# Tuning a minibinder against a Kocuria DUF3168 protein

The target is a DUF3168 domain-containing protein from Kocuria.

Target sequence: MIPPARRRALTEAVFVEALTTAGMTAGVKRPATFPNSPEFLVLFLNGGDHQNLVTETSTVEVEAWARTKTAALQLMHKATNTLEAASFTRGLREVQEERPPVALDTGVDGWFRYTTGVTAQQRTR

Starting binder sequence: MEEGLSPAEQVEAGLERYREAERNGASPDEIAALLLSIYEFAVYNAQFVSPPEIAKLREELLELYAQ

Predicted structure:
Amino acid sequence: MIPPARRRALTEAVFVEALTTAGMTAGVKRPATFPNSPEFLVLFLNGGDHQNLVTETSTVEVEAWARTKTAALQLMHKATNTLEAASFTRGLREVQEERPPVALDTGVDGWFRYTTGVTAQQRTR
Amino acid sequence: MEEGLSPAEQVEAGLERYREAERNGASPDEIAALLLSIYEFAVYNAQFVSPPEIAKLREELLELYAQ
């Protein structure tokens, strides 16, 4: 049996693939070009220990970073729209934004971010 | 081996290790871990790895996870 952590890691990588295929800069950490990139997405697995896997669902946290607050929110919408449109592709099912995006201080001058969670079910059969 | 391996060459080297593990009877979890690491590397270096190769890796993982 494949461990749950590997299933969540697969979902994260599938999300990165979908976003980069759509032309966005996305990864599991700030890009190597930081702070010189104009904007980027950072994806990571939910840090909480309690799983929301009652129906084999994975949650990936998504941060959209940009040079203005408006640009960060626009990037977030582009990312979540792309991920939701990827439902029933790449083995994903029922991809949904978990909560409304909220602004979160970056601690880095000149950078703004929004954060949300995106849930998906993986194709199992 | 050194910085001379391109991302595509690193994927191929990883695939050889995956196939060797398969031949040696590695567990499904060990196989999944190897294949997932190759897929992650390819996705995170997608500008240097062909889209069809990335798609093949994803499909193999999905099949393995479905078992």
């Amino acid at each position: 049996m494949i461990p749950p952590a590997r299933r969540r890691a697969l979902t994260e990588a599938v999300f990165v693939e979908a976003l980069t295929t759509a032309g966005m800069t996305a990864g599991v950490k700030r890009p190597a070009t930081f702070p010189n990139s104009p904007e980027f997405l950072v994806l990571f697995l939910n840090g909480g220990d309690h799983q929301n896997l009652v129906t084999e669902t994975s949650t990936v946290e998504v941060e959209a970073w940009a040079r203005t607050k408006t640009a960060a929110l626009q990037l977030m919408h582009k990312a979540t729209n792309t991920l939701e449109a990827a439902s029933f592709t790449r083995g994903l099912r029922e991809v949904q934004e978990e909560r409304p995006p909220v602004a979160l201080d970056t601690g880095v001058d000149g950078w703004f971010r929004y954060t949300t969670g995106v849930t998906a079910q993986q194709r199992t059969r | 081996m050194e910085e001379g391996l391109s991302p595509a060459e690193q994927v191929e080297a990883g695939l050889e290790r995956y196939r060797e593990a398969e031949r040696n009877g590695a567990s499904p979890d060990e196989i999944a871990a190897l294949l997932l690491s190759i897929y992650e590397f390819a996705v995170y270096n997608a500008q240097f790895v062909s889209p069809p190769e990335i798609a093949k890796l994803r499909e193999e993982l999905l099949e393995l996870y479905a078992q």

All structures and outcomes described here are computed predictions, and none has been measured.

## 1. What does L62I do to the starting design?

Predicted affinity falls, so the starting design remains the parent. Leu62, on binder helix 3, rests against target Gly91. The mutant cannot be placed on the target with confidence, leaving its contacts unknown. Isoleucine branches closer to the backbone than leucine and may fit this loop less well in the starting design.

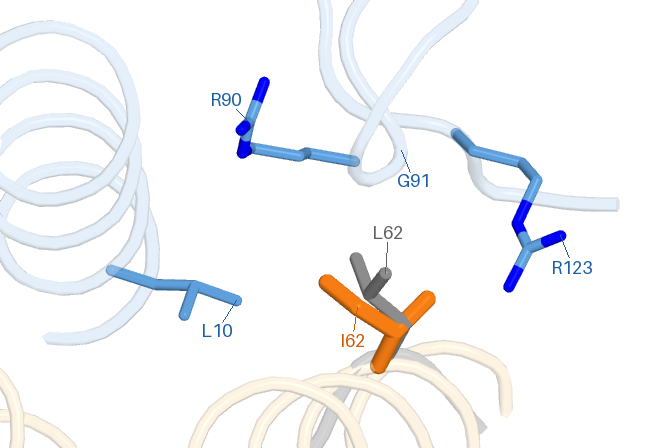
L62I overlaid on the parent's pose near target Leu10, Arg90, Gly91 and Arg123, with the old side chain gray, the new one orange and target residues blue. Here and below, any dashes link polar atoms that lie close in one sampled model; the text follows the consensus of the predictions, so the two can differ.

## 2. How does I54Y fare?

It underperforms badly in silico and is dropped. Ile54, on binder helix 3, lies against target Glu17, and with tyrosine there no reliable complex emerges. The aromatic ring may be too large for the space.

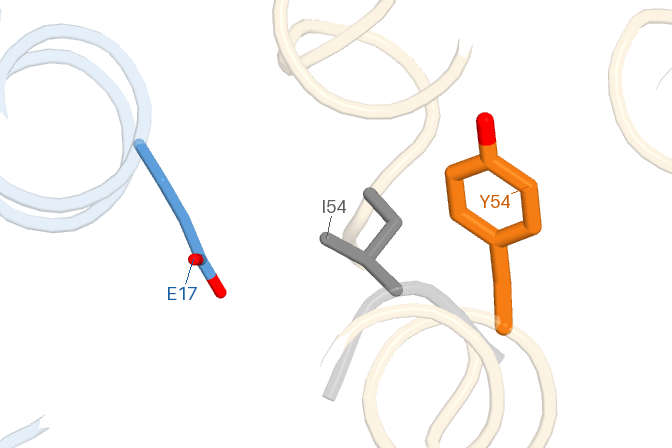
I54Y overlaid on the parent's pose beside target Glu17.

## 3. What follows from A33E?

The predicted effect is positive, and this mutant becomes the parent. Ala33, on binder helix 2, hardly reaches target Arg6. Glutamate is longer and negatively charged, and it forms a salt bridge with that arginine, the likely source of the gain.

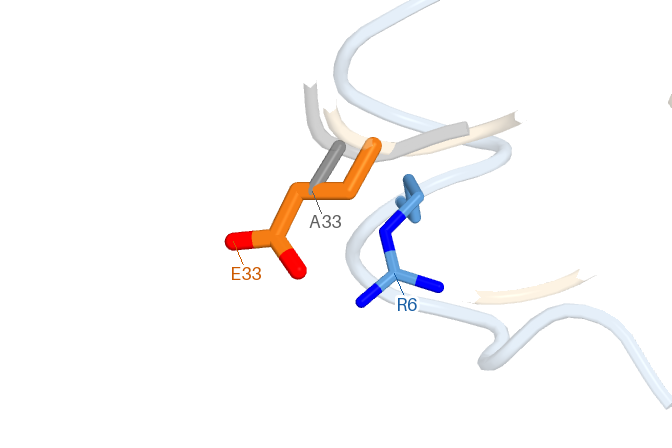
A33E beside target Arg6.

## 4. What happens with R58I+L61M+E63D?

Predicted affinity falls steeply, and the parent stays. On the parent's helix 3, Arg58 forms a salt bridge with target Glu17 and lies against target Val14 and the like-charged Arg90. Binder Leu61 meets target Leu10, and binder Glu63 pairs with target Arg125. The mutant has no trustworthy placement. Losing the Glu17 bridge plausibly outweighs any relief of repulsion, though no substitution can be blamed individually.

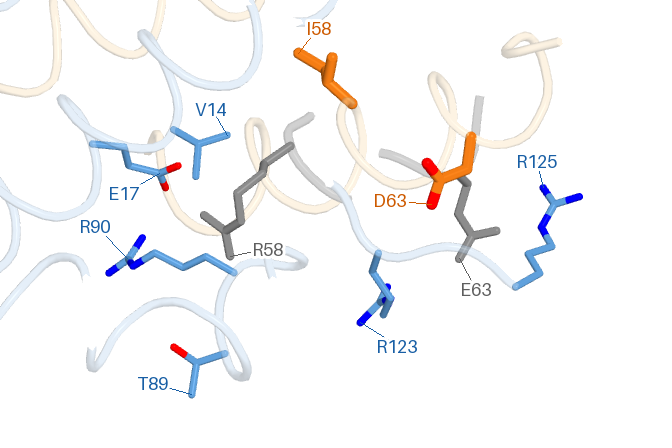
R58I and E63D overlaid on the parent's pose near target Val14, Glu17, Arg90 and Arg125.

## 5. How does D29E+L36I+I54L compare with the parent?

It underperforms by a wide margin in silico and is discarded. In the parent, Asp29 on helix 2 forms a salt bridge with target Arg6, Leu36 nestles against target Arg6, Ala9 and Leu10, and Ile54 meets target Glu17. The mutant's complex is too uncertain to read. Each substitution preserves chemical character, which suggests that exact shape matters at one or more of these sites.

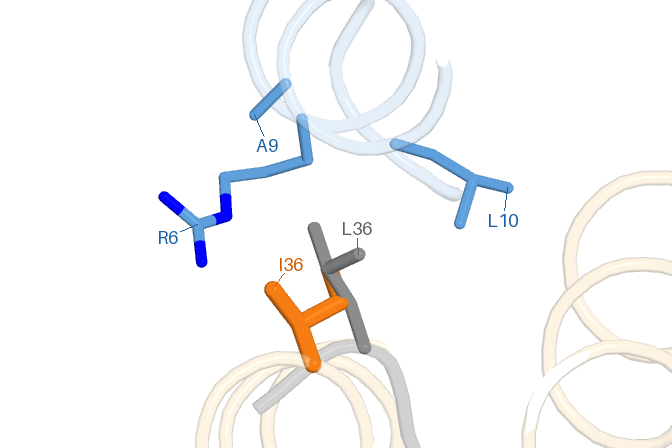
L36I beside target Arg6, Ala9 and Leu10.

## 6. What is the effect of A55R+E63D+Y65F?

The predicted effect is negative, so the parent is kept. On binder helix 3, Arg55 only grazes target Glu17, as alanine did. Phe65 retains tyrosine's packing against target Ile2, Arg6, Arg7 and Leu10, along with the backbone hydrogen bond to Arg7. The shorter Asp63 loses the binder's salt bridge to target Arg125. That is the visible loss, but it need not be the cause.

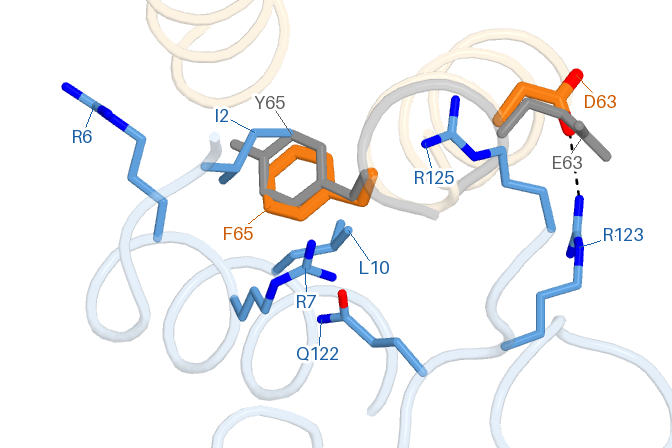
Y65F and E63D with target Ile2, Arg6, Arg7, Leu10 and Arg125.

## 7. Where does I54T+L62I+E63K lead?

Predicted affinity is about unchanged, and the mutant is not adopted. Binder Thr54 still meets target Glu17, and binder Ile62 still meets target Gly91. Salt bridges disappear between binder position 63 and target Arg125, and between binder Asp29 and target Arg6, so neither seems essential. L62I, unfavorable alone in the starting design, is tolerated in this setting, and the contacts do not show why.

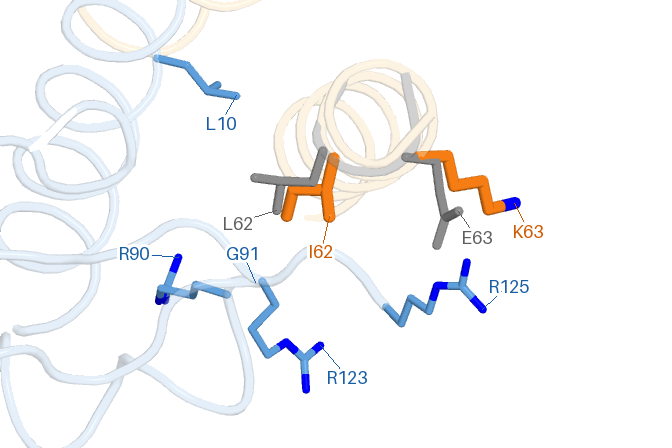
L62I and E63K near target Leu10, Gly91, Arg123 and Arg125.

## 8. What does A66E change?

The predicted effect is neutral, and the parent keeps Ala66. At this end of binder helix 3, alanine and glutamate alike only skim target Arg123 and Arg125. Elsewhere, binder Arg58 slips off target Val14. Placing opposite charges near each other does not guarantee a salt bridge.

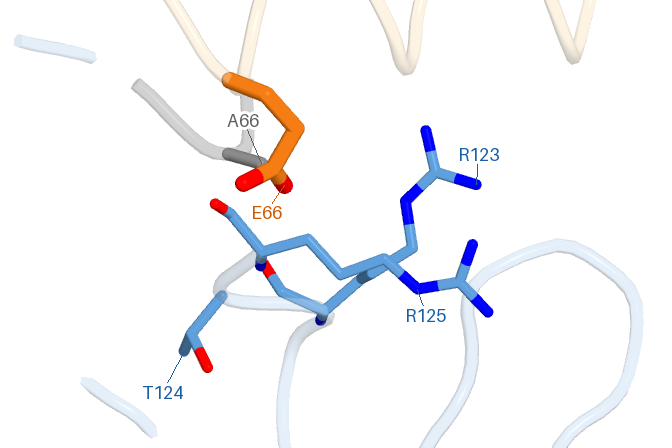
A66E near target Arg123, Thr124 and Arg125.

## 9. How does Y44Q perform?

It roughly matches the parent in silico and is not carried forward. Tyr44, on binder helix 2, leans on target Val16 and Val28, whereas glutamine just brushes Val28. The ring's packing apparently adds little overall.

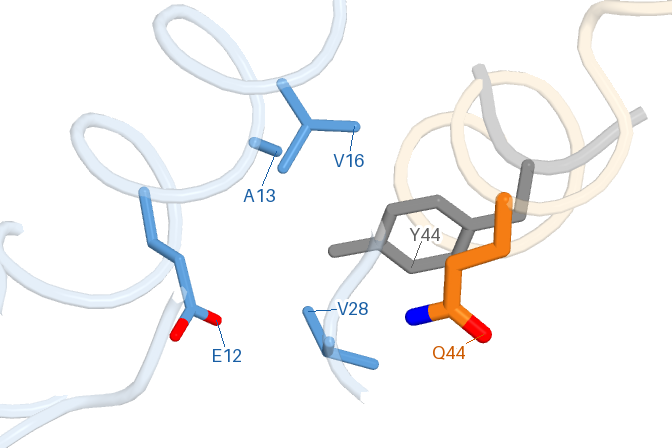
Y44Q near target Glu12, Ala13, Val16 and Val28.

## 10. What comes of L36F+V43I+Y65D?

The predicted effect is strongly negative, and the parent stands. Binder Leu36 and Tyr65 both cover target Arg6 and Leu10, while binder Val43 sits against target Val16 and Glu17. The mutant yields no dependable binding arrangement. Aspartate may strip away the ring's broad packing and put a charge beside nonpolar groups, and the larger residues at 36 and 43 may crowd the target helix. These possibilities cannot be separated.

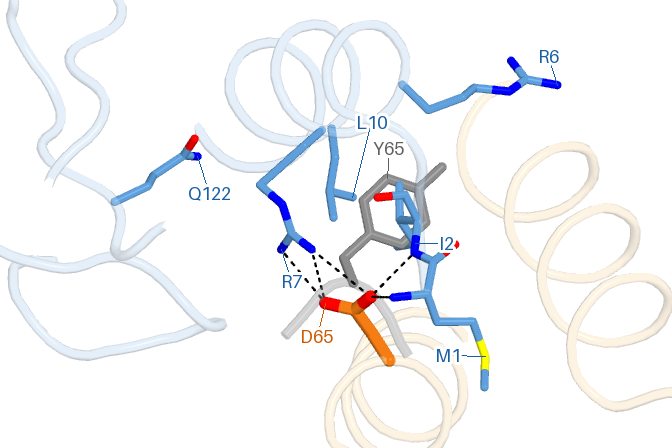
Y65D among target Ile2, Arg6, Arg7 and Leu10.

## 11. What does D29E do alone?

Predicted affinity holds about level, and Asp29 stays in the parent. Glutamate gives up the salt bridge with target Arg6 and lightly contacts target Met1 and Pro3, while binder Ala66 settles against target Thr124. The steep decline in mutant 5 therefore probably involves L36I, I54L or the combination.

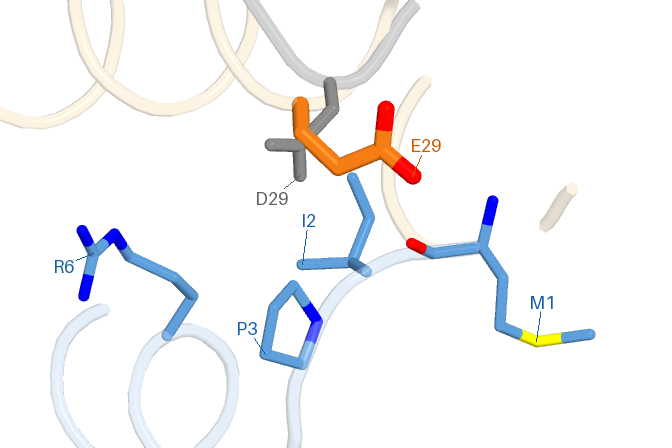
D29E near target Met1, Ile2, Pro3 and Arg6.

## 12. How does E53L+E59D+Y65F turn out?

It outperforms the parent in silico and replaces it. On binder helix 3, position 53 has no lasting target contact before or after, and Asp59 loses the salt bridge that glutamate made with target Arg123. Binder Phe65 again keeps tyrosine's contacts, so the hydroxyl appears dispensable. The contacts do not explain the gain, and Y65F, also present in mutant 6, cannot be given the credit.

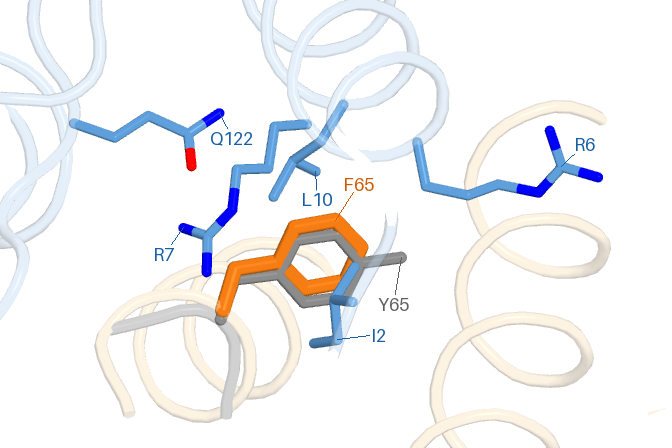
Y65F among target Ile2, Arg6, Arg7, Leu10 and Gln122.

## 13. What is the result of D29M+L61K+L62T?

Predicted affinity falls sharply, and the mutant is set aside. In this parent, Asp29 is only at the fringe of the target's first residues, but Leu61 and Leu62 both press on target Leu10, with Leu62 also reaching target Gly91. Where the mutant would sit is uncertain. A charged lysine and a small polar threonine may together disrupt this hydrophobic patch, although D29M could contribute.

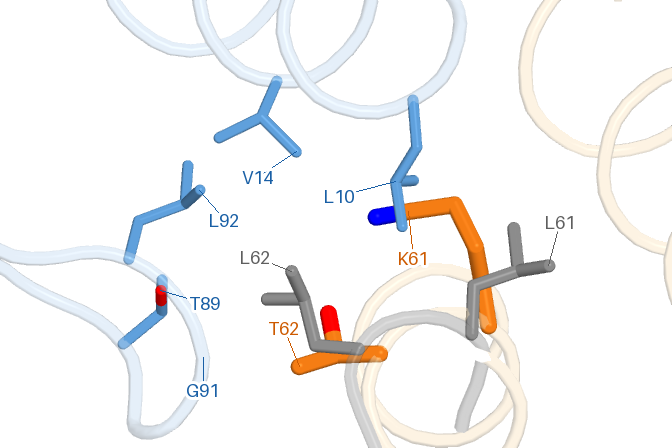
L62T and L61K overlaid on the parent's pose near target Leu10, Val14, Gly91 and Leu92.

## 14. How does the design respond to S37P+E40Q+L61T?

Predicted affinity rises, and all three substitutions pass into the parent. On binder helix 2, Pro37 has no persistent target contact, like the serine before it, and Gln40 grazes target Ala9 and Ala13 as glutamate did. Binder Thr61 keeps the contact with target Leu10. Packing is lost between binder Glu33, Arg58 and Leu62 and target Arg6, Val14 and Gly91, respectively. None of this accounts for the improvement, and proline usually strains a helix.

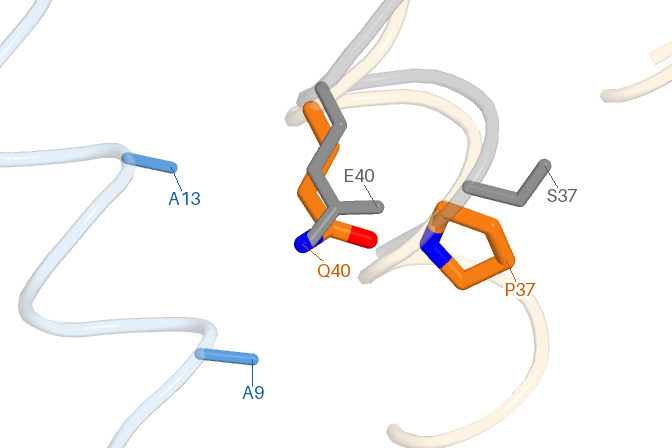
E40Q and S37P near target Ala9 and Ala13.

## 15. What happens with E33L?

The mutant outperforms in silico and becomes the parent. Binder position 33 trades its salt bridge with target Arg6 for packing against target Pro3 and Arg6, and binder Leu62 regains target Gly91. Arginine has a nonpolar stem as well as a charged tip. Since glutamate improves on alanine and leucine on glutamate, reaching this patch seems useful, and covering its nonpolar surface more so.

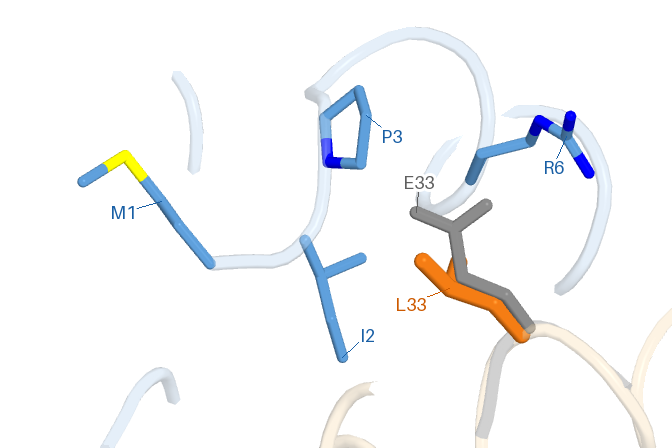
E33L beside target Met1, Ile2, Pro3 and Arg6.

## 16. What does I54L do alone?

Its predicted effect is negative, so the parent keeps Ile54. Both side chains lie against target Glu17, and the contacts do not distinguish them. Leucine and tyrosine are unfavorable here while threonine is tolerated in a combination, hinting that this site prefers a compact side chain branched next to the backbone.

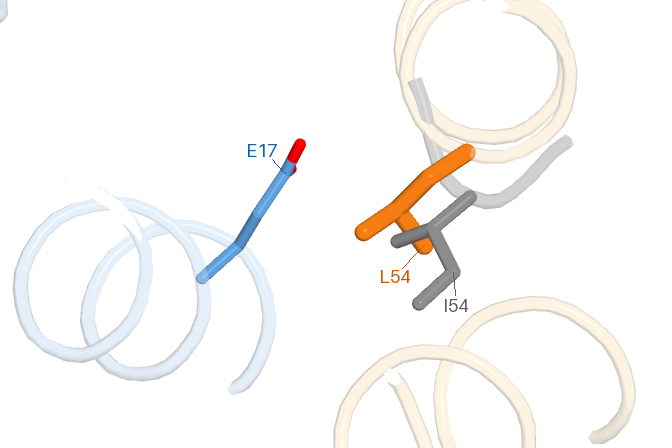
I54L beside target Glu17.

## Which design comes out best?

Mutant 15 does, far outperforming the starting design in silico with a confidently modelled interface. Relative to the start, it carries A33L+S37P+E40Q+E53L+E59D+L61T+Y65F.

Final binder sequence: MEEGLSPAEQVEAGLERYREAERNGASPDEIALLLLPIYQFAVYNAQFVSPPLIAKLRDETLELFAQ

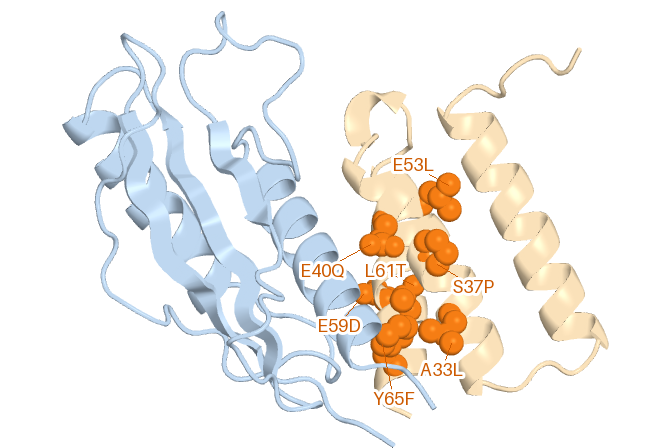
The whole final complex, with the target pale blue, the binder pale orange and side chains that differ from the start shown as orange spheres.

## What does this target want from a binder?

The predictions favor nonpolar cover over the target's stretch from Ile2 to Leu10. The binder supplies it through leucines at 33, 36 and 62 and an aromatic ring at 65. Binder position 61 also meets target Leu10 and can be leucine or, in the combination tried, threonine.

Target Glu17 is the polar focus of the modelled interface. It takes a salt bridge from binder Arg58 and a hydrogen bond from binder Tyr39, with binder Val43 and Ile54 packed alongside. Of these, only Ile54 is tested by single substitutions, and isoleucine is preferred to leucine and tyrosine. The binder's ring at 44 and its outlying salt bridges from 29, 59 and 63 appear less important.

The predictions argue against bulk at binder position 54 and against assuming that leucine and isoleucine are interchangeable. On the weaker evidence of combined substitutions, they also disfavor removing Arg58, reshaping Leu36, or placing a charge at binder position 61 or 65 beside target Leu10.